An arginine on a loop of the target is the landmark of this site, with side chains from across the starting binder converging on it. The target is the gamma subunit of 2-oxoacid:ferredoxin oxidoreductase from Eubacteriales, and the binder is a helical miniprotein of 68 residues. Every structure and binding change described here is a computational prediction rather than a measurement.

Target sequence: MQHRVIISGFGGQGVVSAGRILAYCGMIEDKKVSCLPSYGPEMRGGTANCHVIVSDEDFGSPVLNSATALIAMNNPSLEKFESVVEEGGIIIADSSLVDKKPSRKDIKVCYVPATNKAFEMGNAAFANIILLGKLIGETGIVSEDNFENALYKILSQNKHHLIPAEMEALKYGIEYKE

Starting binder: DKKEFEEALKKLIRQYLNGEISYEELMKLLKKLVKEALEEEDDDDDEDDIEKYYTIFYYYLFKLEKEQ

The predicted pose of the binder on its target:
């Protein structure tokens, strides 16, 4: 199985951080991984994105021609990358920040109020963790248990106290149903 | 505090939406406001702390645009 994921939003929304966490989870699961960040201009309508591959098999290039999944954290990202999602793929959109609907009929589209829920949990930065949770729940790209281990290894020591709350955010996303 | 930050953000966003400042000016003032908010906290200046403030900003930008 090869997962090819685009995570996209505005600069500062934790797009690259989410991609790094996801790739690290794949690595500790002994998968073949890559994480390729890209930043658009800071002009209105620009995007930051990260292309993540998690694969049981070797792959030749970290550059994606198509994606198995898109995490869209704003309308511009949905508009830019909708067509890159392959037939049978999935789009996960933060309904707190995305109100556009793709015209595609050949993919699954999931809306998760990730930023709204992150506010309820007391930390807006949890929005990207909730969205990763939805991806895990829909695709099984990585295990929930390895996600917690990855957080302990990736986050600096002074952030470890946040990990229980981040795991709650992840579980909310995993279990979220429209 | 976070409530003061949110109110300052909303004010800046309304000035932008009313045409009083450009998007470029909005982003410059946002960067300054985020810097001030980080200095008032005990935490380090890392990506997670910055990410929460920018997420709050884009959330209110989206909501206030919808109100117009």

That arginine is target R44, met by binder Y16, Y23 and E65. Most other contacts come from the binder's third helix, which runs past a glycine-rich loop (target F10 to G14) and a largely hydrophobic patch (target L97, T115, F119 and A124). Acidic binder residues near the start of this helix face target R20, K159 and E166. Each variant is made from, and compared with, the best design so far, called the baseline.

## Variant 1: D46E, Y60F

Binder D46, in the loop before helix 3, forms a salt bridge with target K159, while Y60 on the helix only grazes target F119. Predicted affinity after these swaps is reduced, so the baseline stays. The variant cannot be placed reliably on the target, leaving it unclear whether the longer acid or the missing hydroxyl matters.

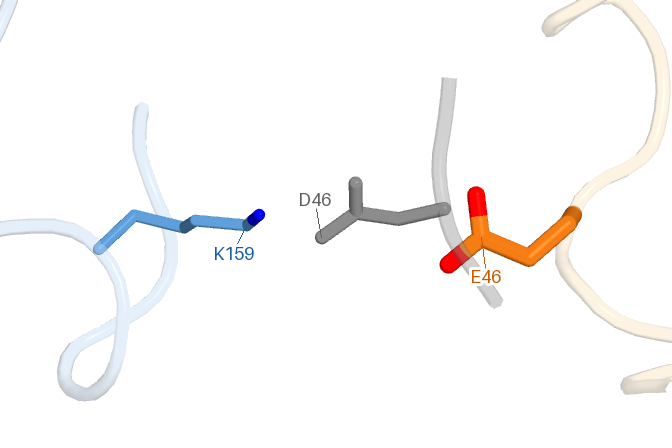
D46E laid onto the earlier design's pose near target K159, with the old side chain gray, the new one orange and target residues blue. Throughout, dashed lines are the polar contacts of just the one model drawn; the text goes by what most predictions agree on, which may be fewer bonds.

## Variant 2: D49N, Y54M, Y59L

On binder helix 3, D49 pairs with target K159 and Y54 rests on target G12. Y59 lies against target L97, T115 and F119 and hydrogen-bonds to N116. Modelled binding deteriorates versus the baseline, and the swaps are dropped. No dependable pose emerges. A charge and two aromatic rings go at once, so the loss cannot be assigned to any one.

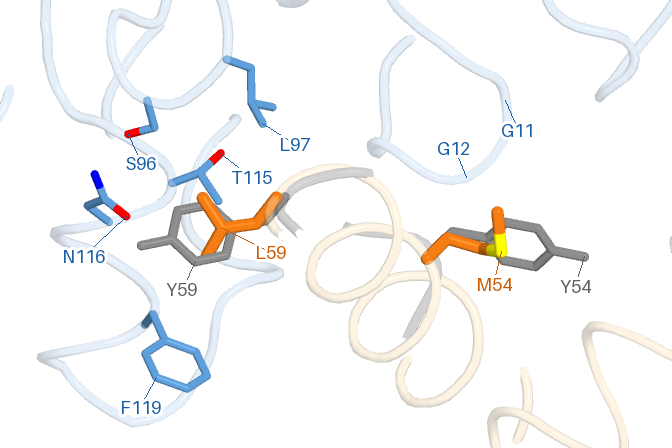
Y59L and Y54M with target G12, L97, T115, N116 and F119.

## Variant 3: I56F, F62P

Binder I56 contacts target F119 and A124, and F62, further along helix 3, covers target S96, L97 and D99. The prediction is a probable impairment, and neither swap is kept. The bound arrangement is uncertain. Proline lacks a backbone NH and may disrupt the helix, although crowding by the larger F56 is also possible.

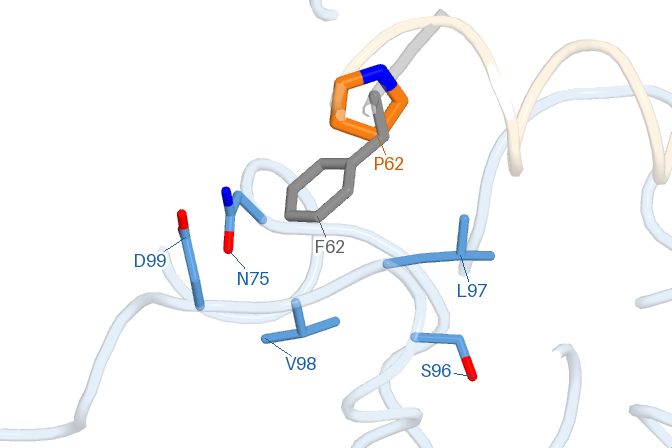
F62P laid onto the earlier design's pose beside target S96, L97 and D99.

## Variant 4: Y23F, T55S, Y59R

Y23 on binder helix 2 leans on target M43 and R44. On helix 3, T55 touches target A124 and Y59 occupies the hydrophobic patch. The computation flags an affinity loss, so the baseline stands. There is no trustworthy pose to inspect, but a charged arginine may suit that patch poorly; the other swaps could contribute too.

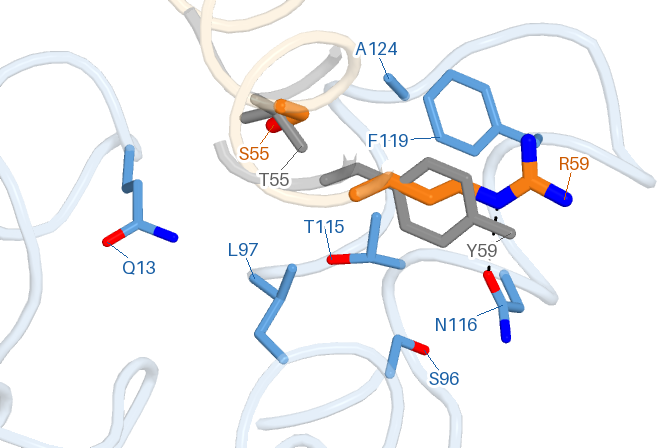
Y59R and T55S with target L97, T115, F119 and A124.

## Variant 5: Y60K, F62Y

Binder Y60 sits at the fringe of target F119, and F62 lies over target S96, L97 and D99. The prediction places this variant about level with the baseline, which is retained. Its new contacts cannot be read with confidence. Tolerance would make sense, since position 60 is peripheral and position 62 keeps an aromatic ring.

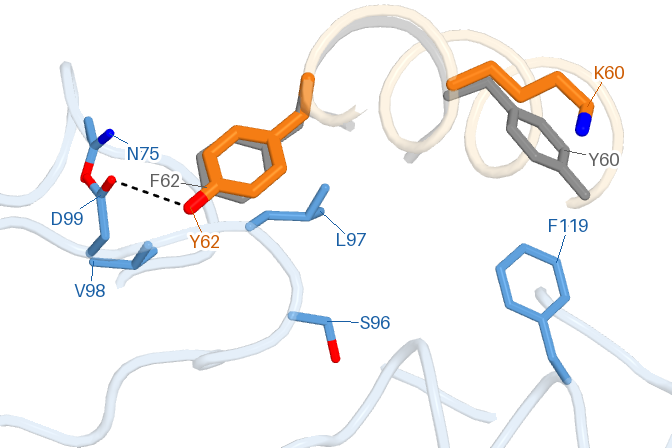
F62Y and Y60K with target S96, L97, D99 and F119.

## Variant 6: E51N, Y59L, E65A

Along binder helix 3, E51 touches target G14 and hydrogen-bonds to S17, Y59 covers the hydrophobic patch, and E65 forms a salt bridge with target R44. Computed affinity after the swaps is reduced, and they are discarded. With two acids and a ring removed together and no reliable pose, the cause is unresolved.

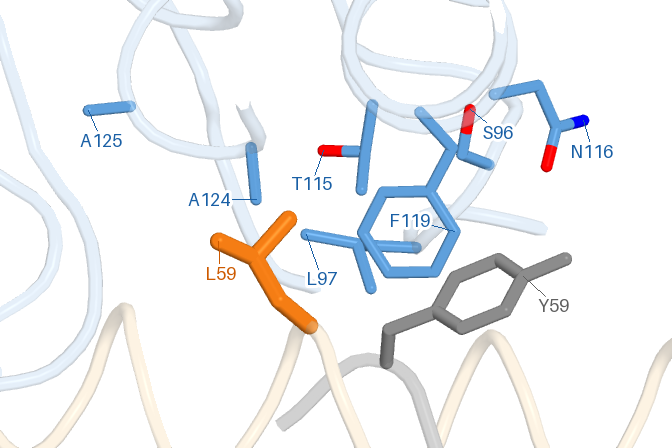
Y59L laid onto the earlier design's pose among target L97, T115, N116 and F119.

## Variant 7: E6I, E65K

E6 on binder helix 1 has no lasting contact with the target, whereas E65 pairs with target R44. Predicted binding holds steady, and the baseline is unchanged. Neither I6 nor K65 engages the target consistently. Since even a charge reversal is tolerated, this salt bridge seems to contribute little here.

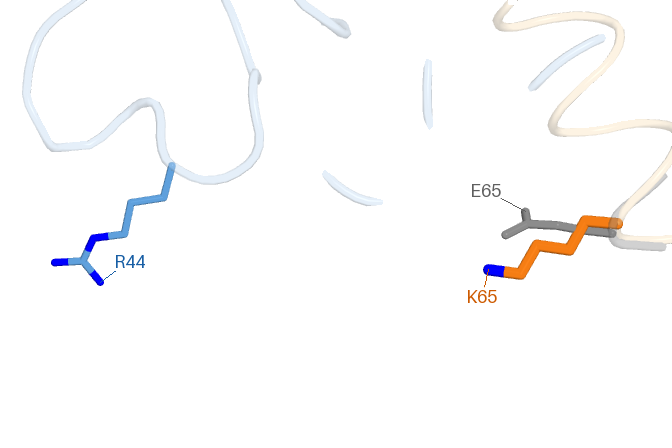
E65K beside target R44.

## Variant 8: E47D, E51Y

Binder E47, at the start of helix 3, forms a salt bridge with target R20, and E51 meets target G14 and S17. The modelled result is a probable wash, so neither swap is adopted. The shorter D47 loses R20. Y51 lies against target Q13, G14 and S17 without the hydrogen bond, and its broader packing may offset the lost polar contacts.

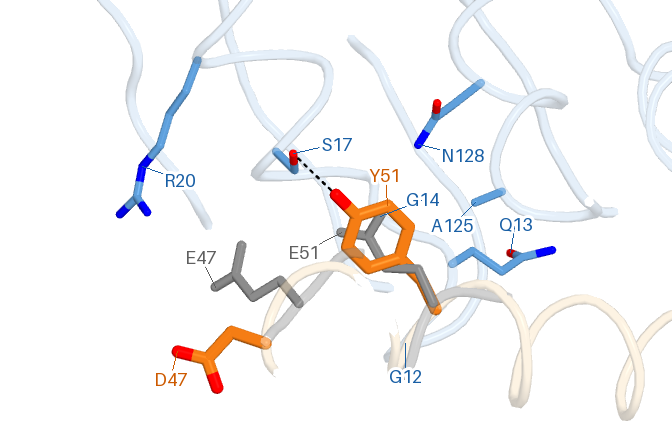
E51Y and E47D with target Q13, G14, S17 and R20.

## Variant 9: Y58H, E65G

Binder Y58, midway along helix 3, presses against target F10 and Q13, while E65 reaches target R44. The pair is flagged for a predicted affinity loss and set aside. No clear pose is found. Because position 65 has already given up its salt bridge harmlessly, the likelier causes are the smaller ring at 58 or glycine loosening the helix.

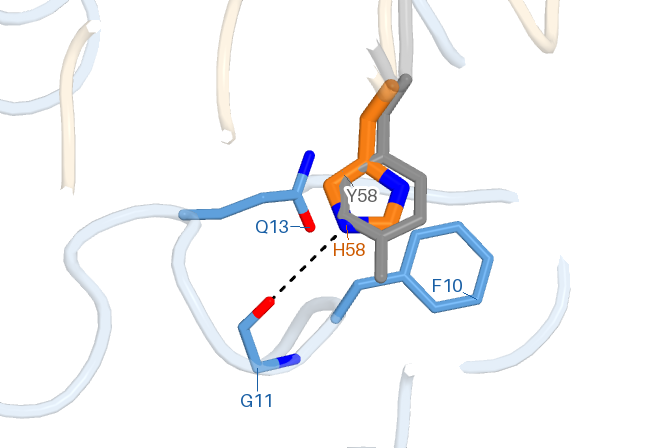
Y58H with target F10, G11 and Q13.

## Variant 10: D48Y, Y54M

Binder D48, early in helix 3, holds its negative charge close to that of target E166. Y54 rests on target G12. The computation places this variant far above the baseline, and it becomes the new baseline with both swaps.

Y48 hydrogen-bonds to target N123 and E166 and nestles among A125, L155, K159 and L162. M54 keeps the G12 contact. Nearby, binder D43 now touches target N158, and D45 hydrogen-bonds to target S156. Trading charge repulsion for a ring that packs and a hydroxyl that bonds is a plausible explanation, though neither swap is tested alone.

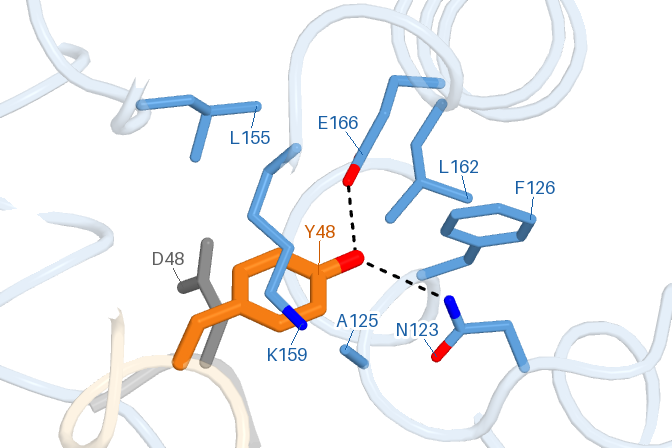
D48Y among target N123, A125, L155, K159, L162 and E166.

## Variant 11: E6I, D45Y, F62H

Binder E6 makes no stable target contact. Loop residue D45 hydrogen-bonds to target S156 and touches K159, and F62 covers target S96, L97 and D99. Predicted affinity after these swaps is improved, and all three pass into the baseline.

I6 and Y45 make no persistent contacts, and H62 packs against target L97 alone. Binder D46 gains a hydrogen bond to target S156 and a salt bridge to K159. Meanwhile binder D43 lets go of target N158 and K159, and Y16 loses its bond to target R44. The loop may settle more favorably, but these mixed changes do not clearly explain the gain.

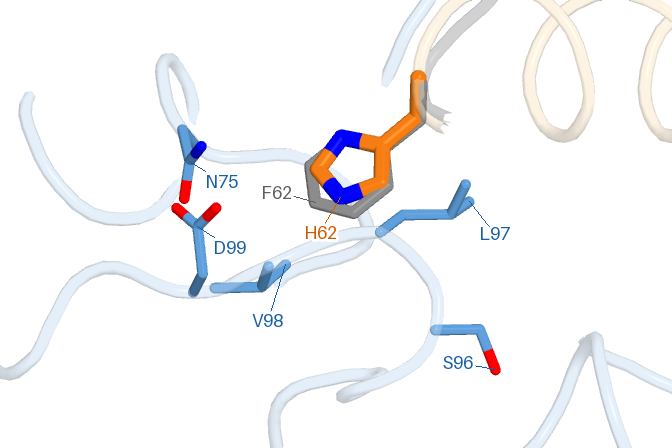
F62H with target S96, L97 and D99.

## Variant 12: K31E, D49N, E51D

K31 on binder helix 2 pairs with target E42, D49 pairs with target K159, and E51 hydrogen-bonds to target S17. Modelled binding deteriorates, so the baseline stays. E31 disengages, N49 only brushes K159, and D51 touches target G12 and G14 without bonding to S17. Binder D46 also loses its bond to target S156, and L61 its contact with target R44. The lost polar interactions may add up.

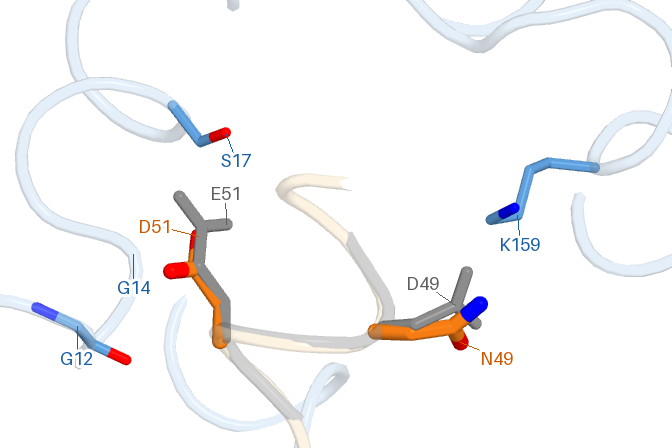
E51D and D49N with target G12, G14, S17 and K159.

## Variant 13: Y59L, E67Q

In this baseline, binder Y59 contacts target T115 and F119 with no hydrogen bond to N116, and E67 near the helix end has no regular partner. The prediction is a probable wash, and the swaps are not kept. L59 preserves the packing, though binder L61 slips off target R44. Hydrophobic bulk therefore seems sufficient at 59 here. The earlier losses involving Y59L come with other swaps and a different baseline.

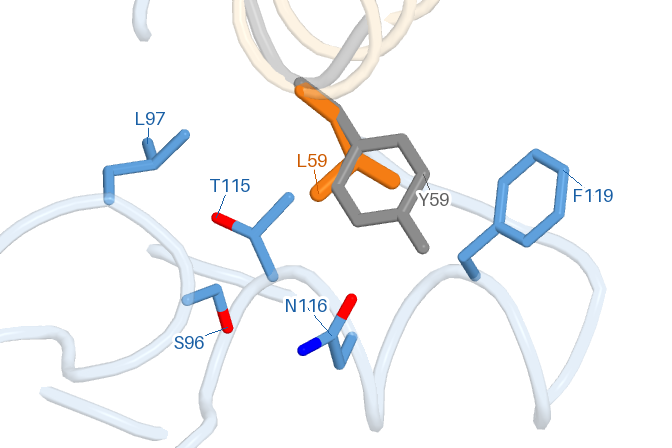
Y59L with target L97, T115, N116 and F119.

## Variant 14: E47M, E65Y, K66N

Binder E47 now only skims target S17 and R20. At the other end of helix 3, E65 pairs with target R44 and K66 lightly touches target D99. The computation flags a large affinity loss, and the variant is dropped.

M47 and Y65 find no steady partners, N66 still grazes D99, and binder Y23 and L61 both lose their packing against R44. This wider retreat from the arginine may matter more than the salt bridge, which is dispensable in variant 7.

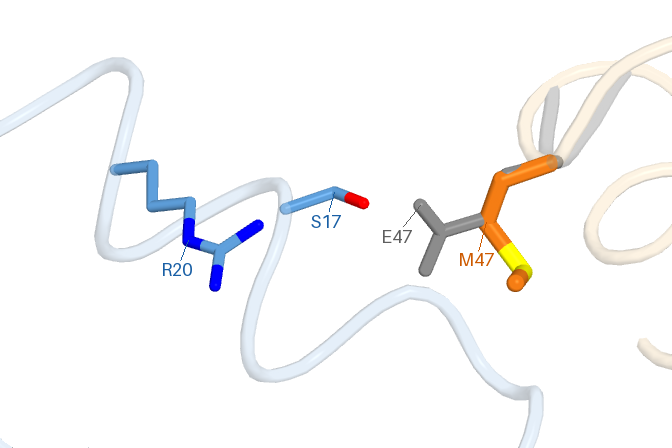
E47M near target S17 and R20.

## Variant 15: K52Y, Y59S, H62K

On binder helix 3, K52 touches target A125, Y59 lies on target T115 and F119, and H62 meets target L97. The prediction puts this variant far below the baseline, so nothing carries forward.

Y52 contacts target N123 and A124, S59 retains only F119, and K62 keeps L97 while adding a salt bridge to target D99. Elsewhere, binder I56 leaves A124, and L61 and E65 leave target R44. Serine may be too small and polar for the hydrophobic patch, although its effect is not isolated. A new salt bridge does not guarantee a better design.

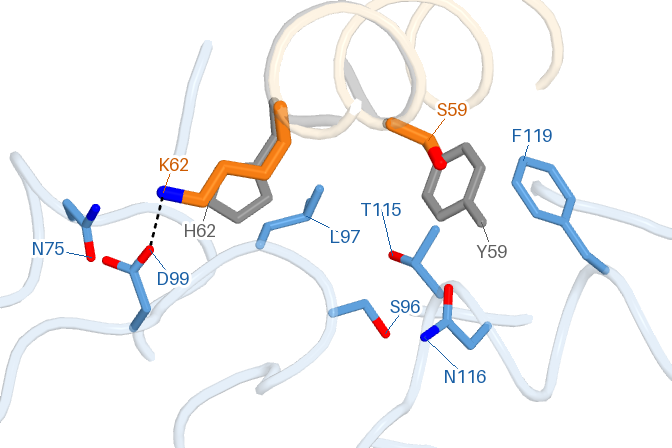
Y59S and H62K with target L97, D99, T115 and F119.

## Variant 16: A8K, E40D

Binder A8 on helix 1 and E40 on helix 2 have no sustained target contacts. Computed binding holds steady, and the baseline is retained. K8 and D40 likewise stay out of the interface, which probably accounts for the result.

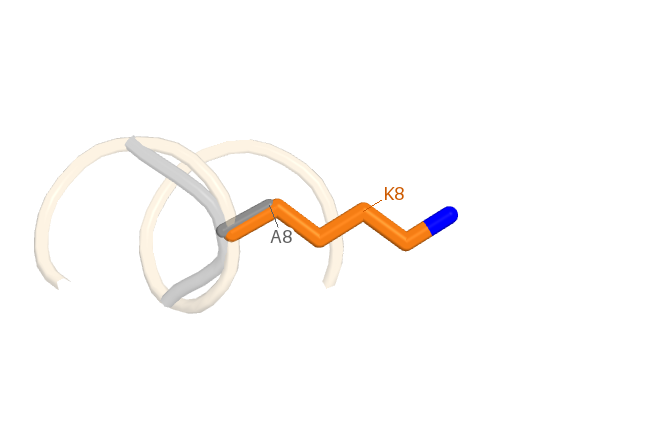
A8K, with no target residue close enough to be drawn.

## Variant 17: K31E, E51D

Binder K31 forms a salt bridge with target E42, and E51 touches target G14 and bonds to S17. The modelled outcome is a probable impairment, and both swaps are discarded.

E31 loses its partner, and D51 again meets G12 and G14 but misses S17. Binder Y23 leaves target M43 and R44, and L61 also leaves R44. Compared with variant 12, this shows that a loss does not require D49N. Repulsion from E42, the shorter reach of aspartate, or both could be responsible.

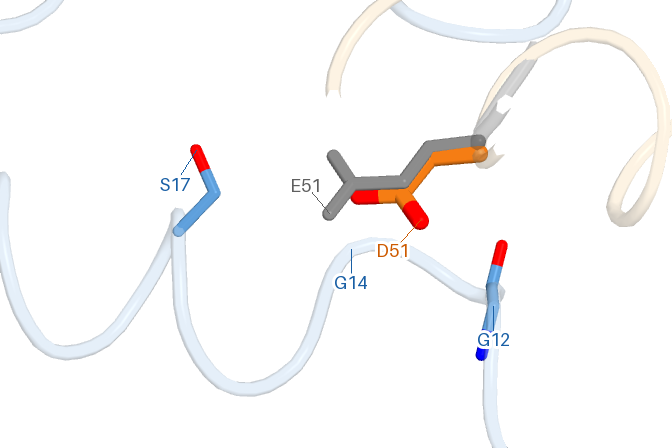
E51D with target G12, G14 and S17.

## Variant 18: Y58M, H62I

Binder Y58 lies against target F10 and Q13 and, in this baseline, hydrogen-bonds to the backbone of G11. H62 touches target L97. A large affinity loss is predicted, and the baseline stands.

M58 and I62 keep those packing partners, but the G11 bond disappears, as does binder L61's contact with target R44. Together with variant 9, this suggests that tyrosine's ring and hydroxyl suit the glycine-rich loop, although position 58 never changes alone.

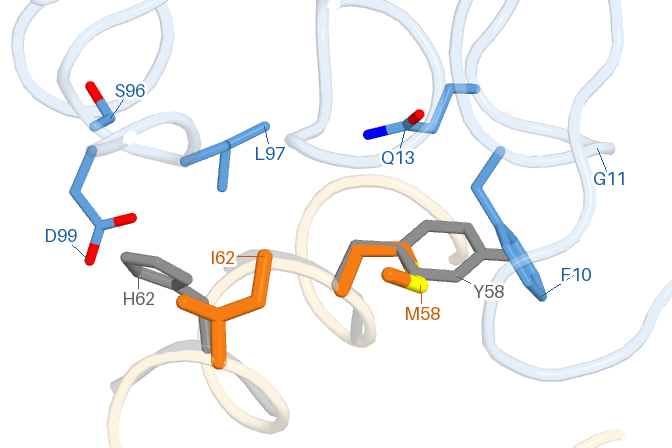
Y58M and H62I with target F10, G11, Q13 and L97.

## What this target wants

The best design is variant 11, which carries E6I, D45Y, D48Y, Y54M and F62H. It is predicted to bind far better than the start, and its interface is modelled with confidence.

Final binder: DKKEFIEALKKLIRQYLNGEISYEELMKLLKKLVKEALEEEDDDYDEYDIEKYMTIFYYYLHKLEKEQ

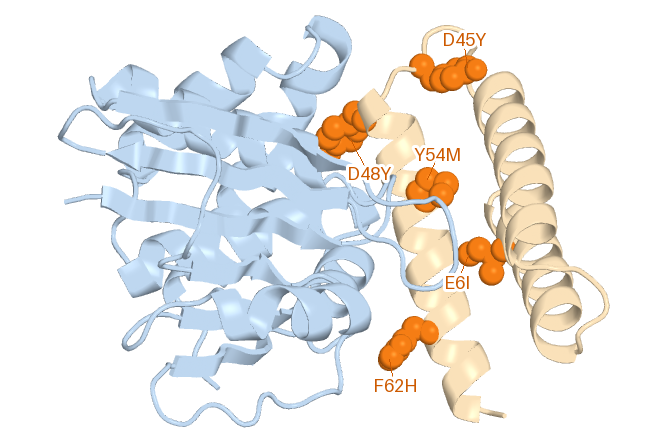
The whole final complex, with the target pale blue, the binder pale orange and the side chains that differ from the start as orange spheres.

The predictions favor an interface carried by binder helix 3. At position 48 they favor tyrosine over an acid, packing among target A125, L155 and L162 and bonding to N123 and E166; that gain comes together with methionine at 54, over target G12. They also appear to favor tyrosine at 58, reaching the target's G11 backbone. Binder T55, I56 and a sizeable hydrophobic residue at 59, tyrosine or leucine, cover the patch around target F119 and A124. Position 51 seems to need reach to target S17, as glutamate or tyrosine, and position 62 accommodates a ring against target L97.

Around this core, the favored design matches charges, with binder D46 and D49 facing target K159 and binder K31 facing target E42. Binder Y23, L61 and E65 surround target R44, although the contact from either L61 or E65 can go without a predicted penalty.

The predictions argue against acids facing target E166 or E42, shorter side chains at 51, serine or arginine at 59, replacement of Y58, and proline or glycine within helix 3. Each of these warnings is an inference from swaps made in combination.